Student: The target is a nuclear transport factor 2 family protein from Pedobacter: MKNLILIALLSFSTVALAQTKSNTNSEVKSIESLGIALVDEQLAAYNTRDLEAFLSTYSDDIKIYSFPNKLSGEGKDYMTKVYGKFFKETPNLHCEIVNRTVLGNTIIDHEKVTGLTGGASMEAIAIYKLKDNKISEVYFISK

The starting binder is a nanobody: QVQLQESGGGLVQAGGSLRLSCAASGNIADIPFMGWYRQAPGKEREFVAAINLFELRGYADSVKGRFTISRDNAKNTVYLQMNSLKPEDTAVYYCASLVGGYWGQGTQVTVSS

Backbone model:
């Protein structure tokens, strides 16, 4: 046991560097996995028009932008009002992910929304930013 | 129920411009998607443009780059700016709520050669 302390000091330095590097890589993968899970959860809620589940993936101070920086909506009270009405009045609403890119705390989805009046569909890029284990910002880019 | 009323249609020369307006009876800040459709004689009504609450915009391929949809929540109005007009843009243009299926009565746009 006491000889383990000397080996642990040398192994600790090597393990600490490897653990620090491994923990940094694990933190990035964990953040990316969380972001994917949250965006997929809000997508599933959107496609079933489940307002409570949808809102639960967002931070209380959620900000929605028109790219690059025009603030278009803010806060859960705003989202409750808007998406509550949207989900209630659009029974065939459906969002499909055409393509996805993930980098750190950022998920970028090419989205296609259908089930709108007259058979209309809409495409956009949605950029989701994570903070404190919630979606905290969304940036929309029009087709 | 939302009531929608279009204005700004008329006769214009090819290459010209028109701006259509759609006044809504409800607060458009609460209407998730607003848009424009058109119907030429003998054709089905087709999608032209839409805008949501976040100013996300979508366009039919035939008008992209020439038409711009916008909204002014203070005036409770949605606009369609139509530039570089072509004879094939001749149609009745309808304002619509893409949510709930509400339609205006339409405004005629005629583009002459």

How does it sit?

Tutor: The structures and outcomes here are a model's predictions, plausible but untested by experiment. Numbering is sequential along each chain, not an antibody scheme. In the binder's CDR1 loop, Pro32 and Phe33 meet target Phe86. In CDR2, Phe54 nestles among target Ile64, Ser72, Tyr78, Tyr83 and Phe140. CDR3 and the framework hold the target loop around Thr117. This design is our first reference, replaced only when a trial improves on it.

Student: What about changing the binder's glutamate 55 to aspartate, glycine 58 to alanine and glycine 101 to arginine?

Tutor: Glu55 forms a salt bridge with target Lys70, while the glycines graze target Met122 and Thr117, respectively. The trial is predicted to be neutral, so the reference stays. Asp55 keeps the bridge, and Ala58 and Arg101 make fuller contact without evident benefit.

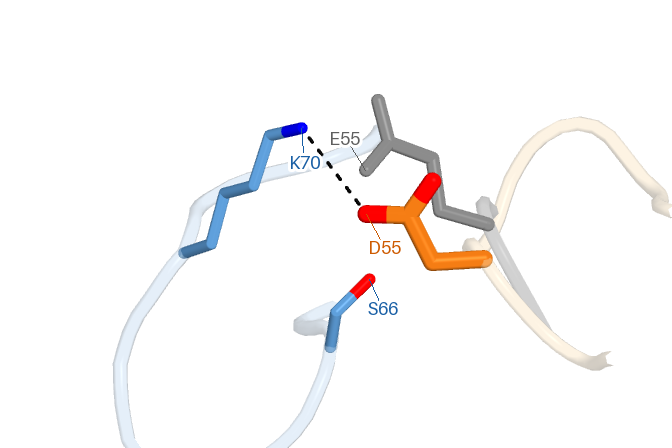
Glutamate 55 to aspartate near target Ser66 and Lys70, with the old side chain gray, the new one orange and target residues blue. Dashes in these pictures mark polar contacts in a single prediction; the text follows the consensus of the predictions, so the two can differ.

Student: And phenylalanine 33 to leucine, leucine 53 to glycine and leucine 98 to proline?

Tutor: Phe33 rests against target Phe86, Leu116 and Met122, and Leu53 against target Val82. Leu98 touches target Leu116 and hydrogen-bonds through its backbone to target Thr117. Computed binding goes down, and the binder cannot be placed reliably. Proline lacks an amide hydrogen and might disrupt that bonding, but no substitution is isolated.

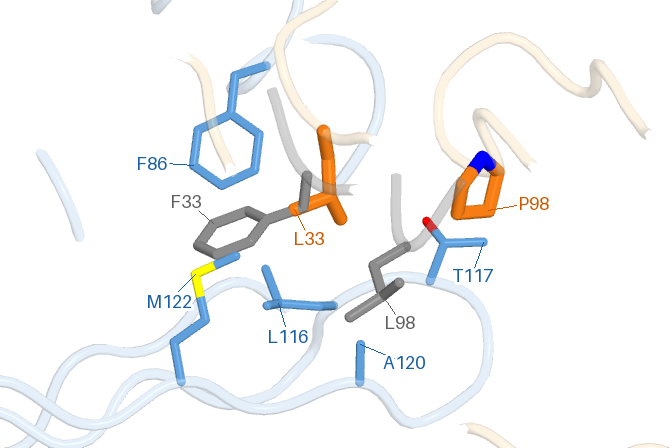
Phenylalanine 33 to leucine and leucine 98 to proline, with target Phe86, Leu116, Thr117 and Met122.

Student: What does glutamate 55 to valine do?

Tutor: It replaces the partner of target Lys70. The design is less likely to bind, by the model, and its position becomes uncertain. Since aspartate is tolerated, the negative charge probably matters.

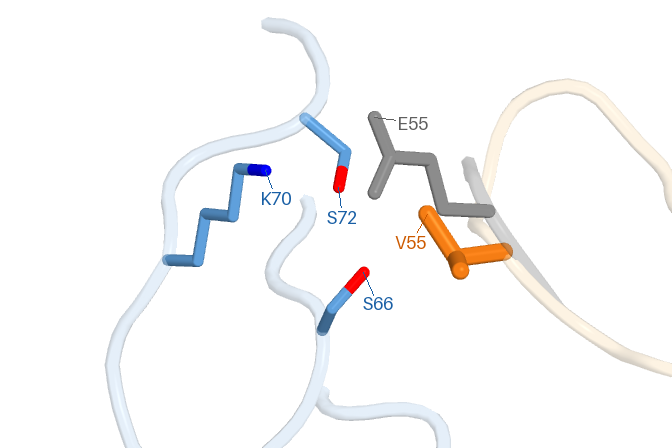
Glutamate 55 to valine beside target Ser66, Lys70 and Ser72.

Student: And aspartate 30 to proline?

Tutor: Asp30 pairs with target Lys81. Computed binding holds about level. Pro30 only brushes target Lys85, and binder Gly100 gains a backbone hydrogen bond with target Glu89. This salt bridge seems more dispensable than the one to target Lys70.

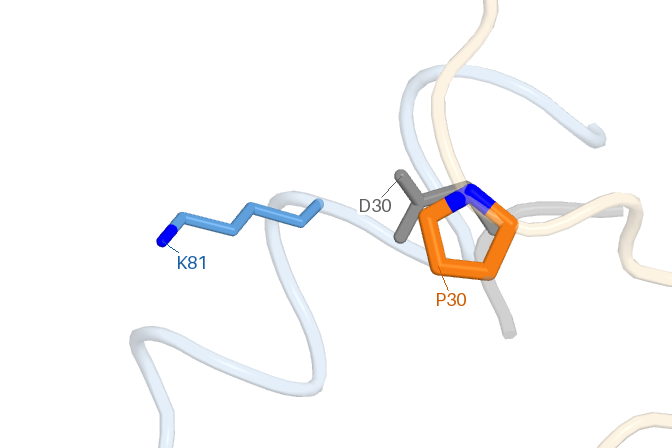
Aspartate 30 to proline beside target Lys81.

Student: How about proline 32 to phenylalanine?

Tutor: Pro32 lies against target Lys85 and Phe86. The substitution is predicted to be strongly beneficial and enters the reference. Phe32 covers target Val82 and Phe86, while binder Ile28 and Ala29 reach target Lys81. Burying a ring against this hydrophobic helix face probably outweighs the losses: binder Asp30's bridge, Leu53's contact and a Leu98 backbone bond.

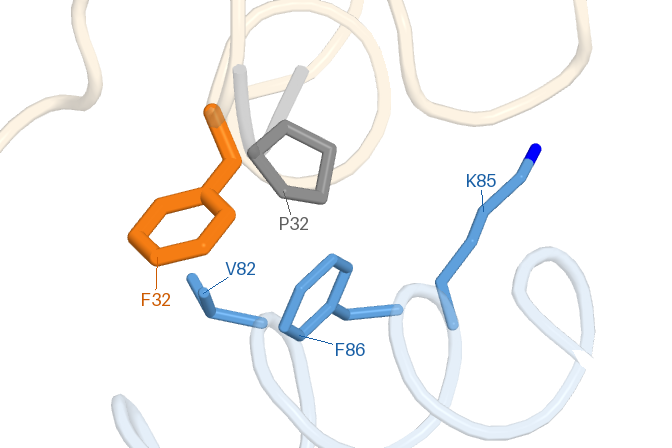
Proline 32 to phenylalanine with target Val82, Lys85 and Phe86.

Student: And arginine 57 to lysine?

Tutor: Arg57 hydrogen-bonds through its backbone to target Ser142. The predicted effect is neutral. Lys57 keeps the bond, which needs no particular side-chain atom.

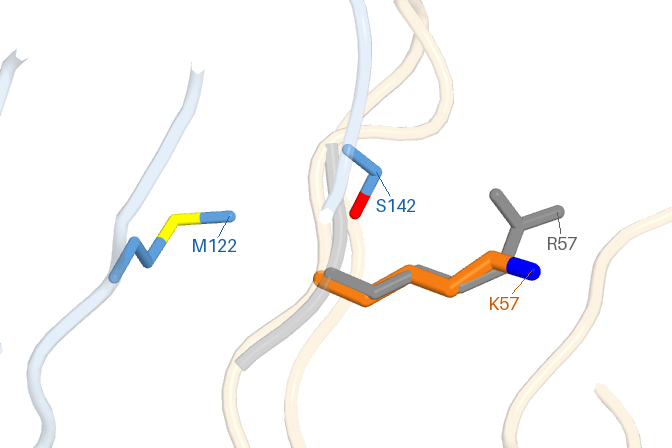
Arginine 57 to lysine near target Met122 and Ser142.

Student: What of phenylalanine 32 to valine, phenylalanine 54 to tryptophan and arginine 57 to asparagine?

Tutor: Phe32 covers target Val82 and Phe86, Phe54 fills its largely aromatic pocket, and Arg57 bonds to target Ser142. This set is computed to be highly unfavorable. Val32 loses target Phe86, Trp54 hydrogen-bonds to target Tyr78, and Asn57's backbone switches to target Glu123. Losing the ring at 32 plausibly hurts, though the others may contribute.

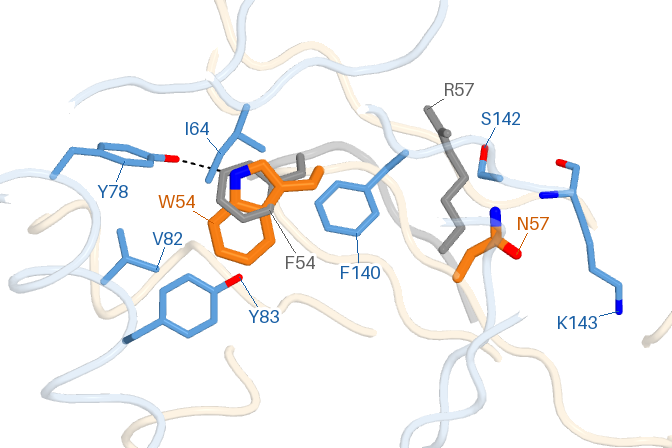
Phenylalanine 54 to tryptophan and arginine 57 to asparagine, with target Ile64, Tyr78, Tyr83, Phe140 and Ser142.

Student: And leucine 56 to valine?

Tutor: Leu56 sits on target Met122, Ala124 and Phe140. Computed binding goes up, and Val56 is carried forward. It keeps those partners, while binder Ala50, Glu55 and Arg57 gain contact with target Met122, Ser66 and Glu123, respectively. A shorter, beta-branched side chain may let CDR2 settle against the target's strands.

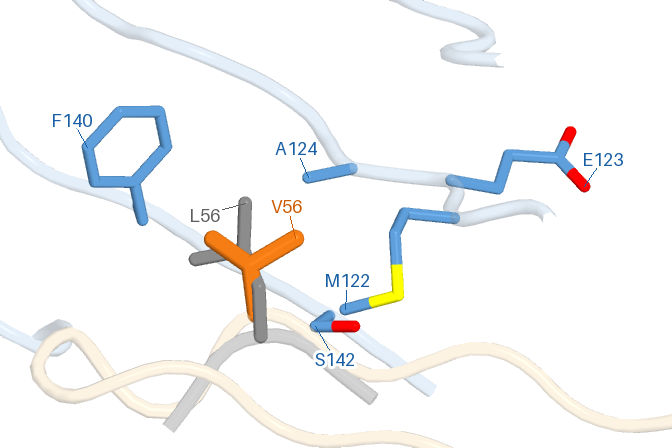
Leucine 56 to valine with target Met122, Ala124 and Phe140.

Student: What about glycine 100 to serine?

Tutor: Gly100 skims target Glu89. Predicted binding is essentially unchanged. Ser100 finds no lasting partner, so its hydroxyl presumably adds little.

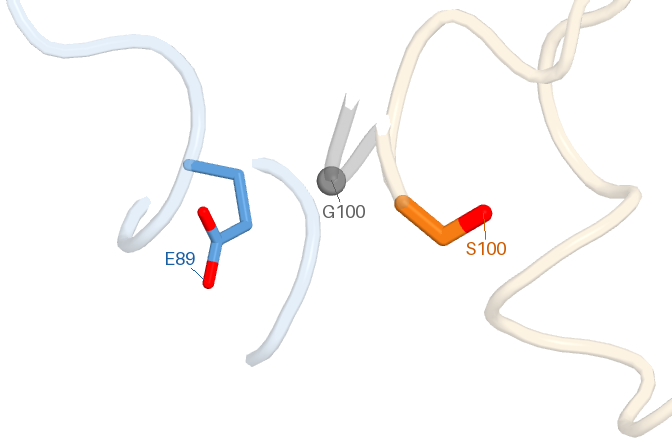
Glycine 100 to serine near target Glu89.

Student: And isoleucine 28 to valine?

Tutor: Ile28 leans on target Lys81. By the model, this is neutral. Val28 keeps that contact and adds target Val82, suggesting that either branched side chain serves.

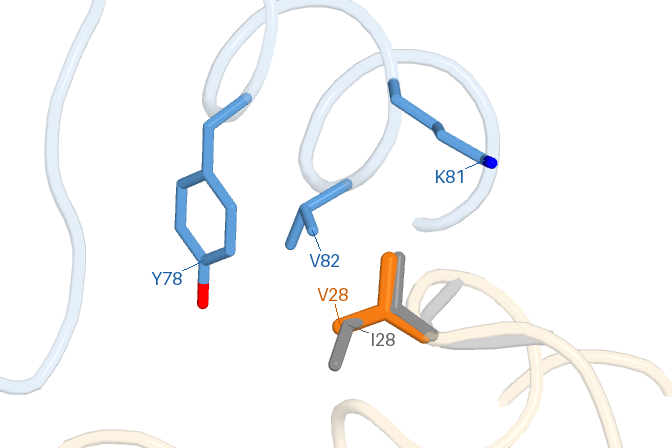
Isoleucine 28 to valine with target Tyr78, Lys81 and Val82.

Student: How about phenylalanine 33 to isoleucine, glycine 58 to alanine and valine 99 to serine?

Tutor: Phe33 contacts target Phe86, Leu116 and Met122; Gly58 grazes target Ser121 and Met122; Val99 meets target Lys85, Phe86 and Glu89. The combination is computed to be favorable and becomes the reference. Ile33 keeps the same partners, Ala58 rests on target Met122, and Ser99 retains target Phe86 while its backbone bonds to target Thr90. A snugger fit may explain the gain, but the credit belongs to the set.

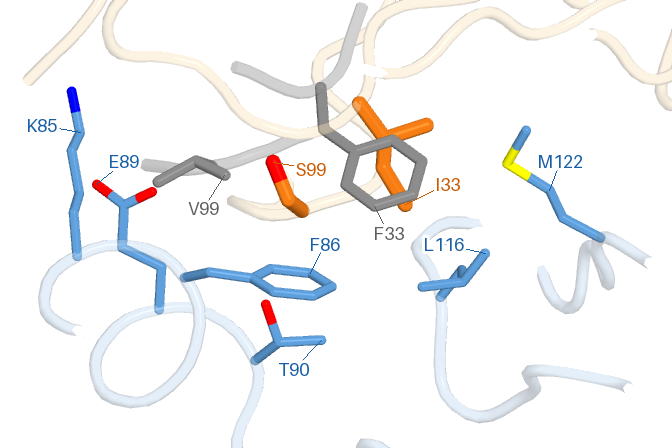
Phenylalanine 33 to isoleucine and valine 99 to serine, with target Phe86, Thr90, Leu116 and Met122.

Student: And leucine 53 to glycine, serine 99 to aspartate and glycine 101 to glutamate?

Tutor: Leu53 now touches target Val82, Ser99 meets target Phe86 and Thr90, and Gly101's backbone bonds to target Thr117. The trial is predicted to be deleterious. Gly53 gives up that packing, Glu101 loses that bond, and Asp99 lies near target Glu89. Charge repulsion and lost contacts could both contribute.

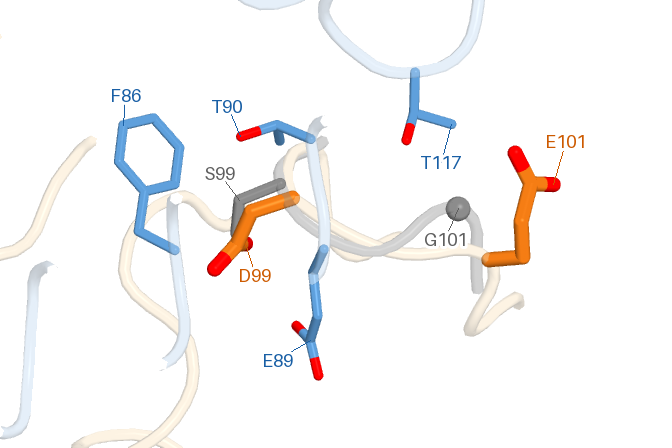
Serine 99 to aspartate and glycine 101 to glutamate, with target Phe86, Glu89, Thr90 and Thr117.

Student: What of alanine 50 to leucine, valine 56 to methionine and glycine 100 to valine?

Tutor: Ala50 and Val56 share target Met122, with Val56 also on target Ala124 and Phe140, while Gly100 skims target Glu89 and Thr117. Computed binding goes down sharply. Leu50 and Met56 keep their partners and Val100 meets target Lys85 and Glu89, but binder Ile33, Leu53 and Phe54 lose packing. The added bulk may push them out of place.

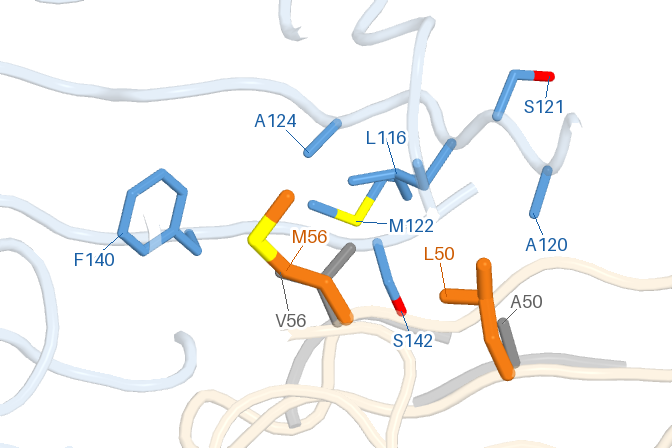
Valine 56 to methionine and alanine 50 to leucine, with target Met122, Ala124 and Phe140.

Student: And leucine 98 to phenylalanine?

Tutor: Leu98 holds target Thr117 through its backbone. The design is about as likely to bind, by the model. Phe98 preserves that bonding and reaches target Ala120, perhaps offset by contacts lost at binder Glu55 and Val56.

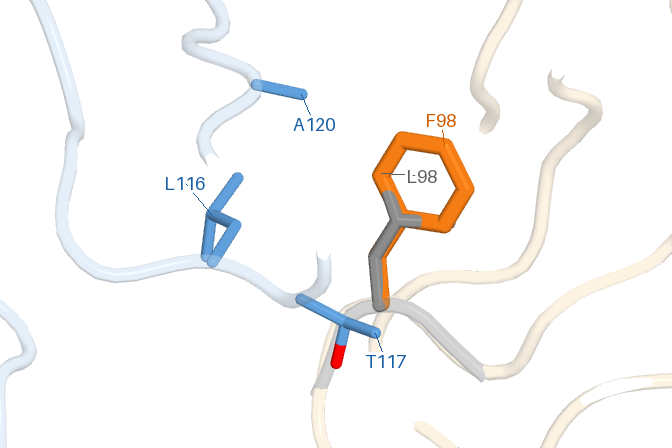
Leucine 98 to phenylalanine with target Leu116, Thr117 and Ala120.

Student: How about aspartate 30 to arginine, alanine 50 to valine and asparagine 52 to aspartate?

Tutor: In this reference Asp30 again pairs with target Lys81. Ala50 touches target Met122, which Asn52 only brushes. The set is predicted to be strongly deleterious. Arg30 lies against that lysine without a bridge, Val50 and Asp52 press on the methionine, and binder Ser97 and Gly101 lose their bonds to target Thr117. Like charges, crowding or a carboxylate on a greasy surface could each be responsible.

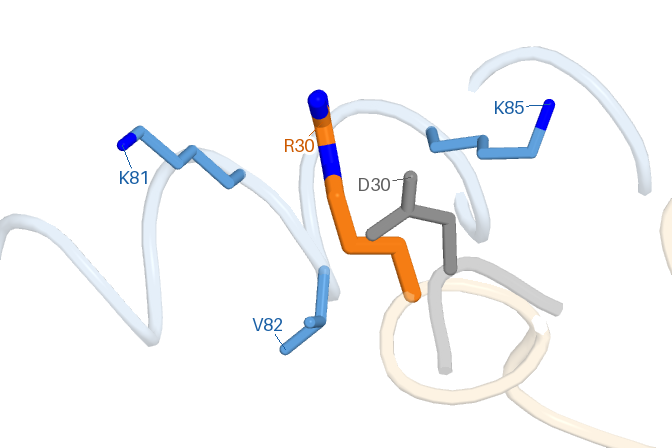
Aspartate 30 to arginine with target Lys81, Val82 and Lys85.

Student: And asparagine 52 to threonine, phenylalanine 54 to alanine and glycine 100 to aspartate?

Tutor: Asn52 grazes target Met122, Phe54 fills its pocket, and Gly100 skims target Glu89 and Thr117. The model makes this design much less likely to bind. Thr52 meets the methionine and Asp100 bridges to target Lys85, but Ala54 keeps only target Phe140 and its backbone bond to target Ser66. The emptied pocket is the likeliest cause, though it is not isolated.

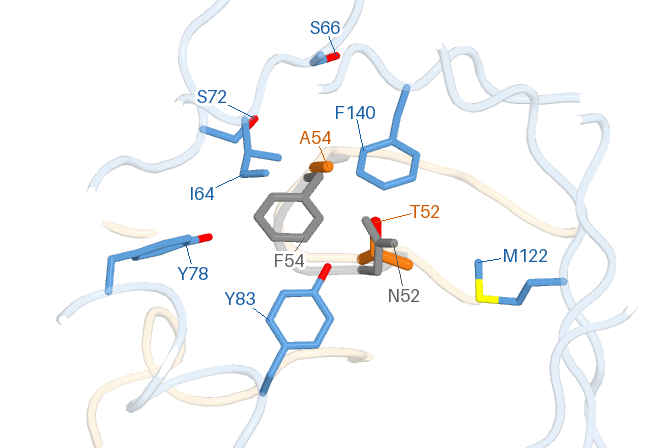
Phenylalanine 54 to alanine and asparagine 52 to threonine, with target Ile64, Tyr78, Tyr83, Met122 and Phe140.

Student: What about tyrosine 102 to leucine?

Tutor: Tyr102 hardly reaches target Glu89. The substitution is computed to be neutral. Leu102 makes no stable contact, so the position appears peripheral.

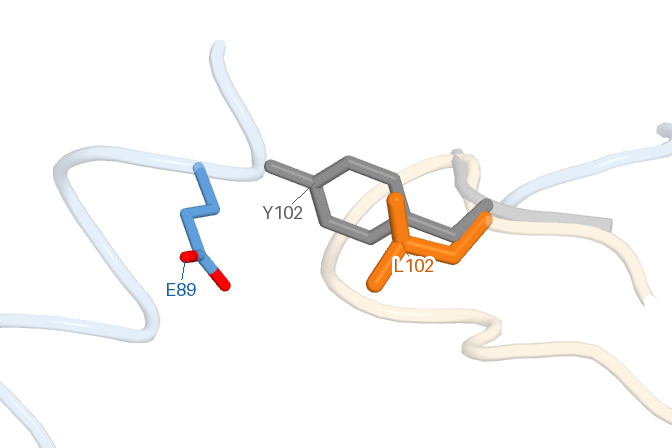
Tyrosine 102 to leucine near target Glu89.

Student: Which design is best overall?

Tutor: It carries Phe32, Ile33, Val56, Ala58 and Ser99, has a confidently modelled interface, and is predicted to be far more likely to bind than the start: QVQLQESGGGLVQAGGSLRLSCAASGNIADIFIMGWYRQAPGKEREFVAAINLFEVRAYADSVKGRFTISRDNAKNTVYLQMNSLKPEDTAVYYCASLSGGYWGQGTQVTVSS

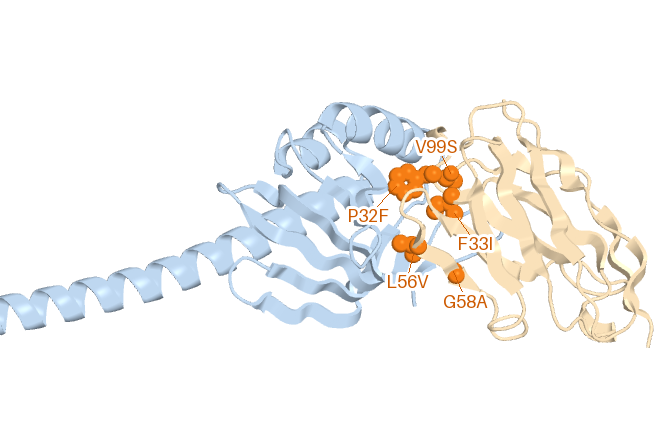
The final complex, with the target pale blue, the binder pale orange and side chains that differ from the start as orange spheres.

Student: So what does this target want from a binder?

Tutor: The predictions favor hydrophobic side chains of well-matched size. The clearest evidence, from single substitutions, supports an aromatic ring at binder position 32 against target Val82 and Phe86, a compact valine at 56 over target Met122, Ala124 and Phe140, and an acid at 55 facing target Lys70.

Combined substitutions suggest keeping binder Phe54 in its pocket, Ala50 small, and Ile33, Ala58 and Ser99 together, with the CDR3 backbone free to hydrogen-bond to target Thr117. Less certainly, they argue against proline at binder position 98, glycine at 53, an acid at 99 beside target Glu89, arginine at 30 beside target Lys81, and extra bulk at 50 and 56.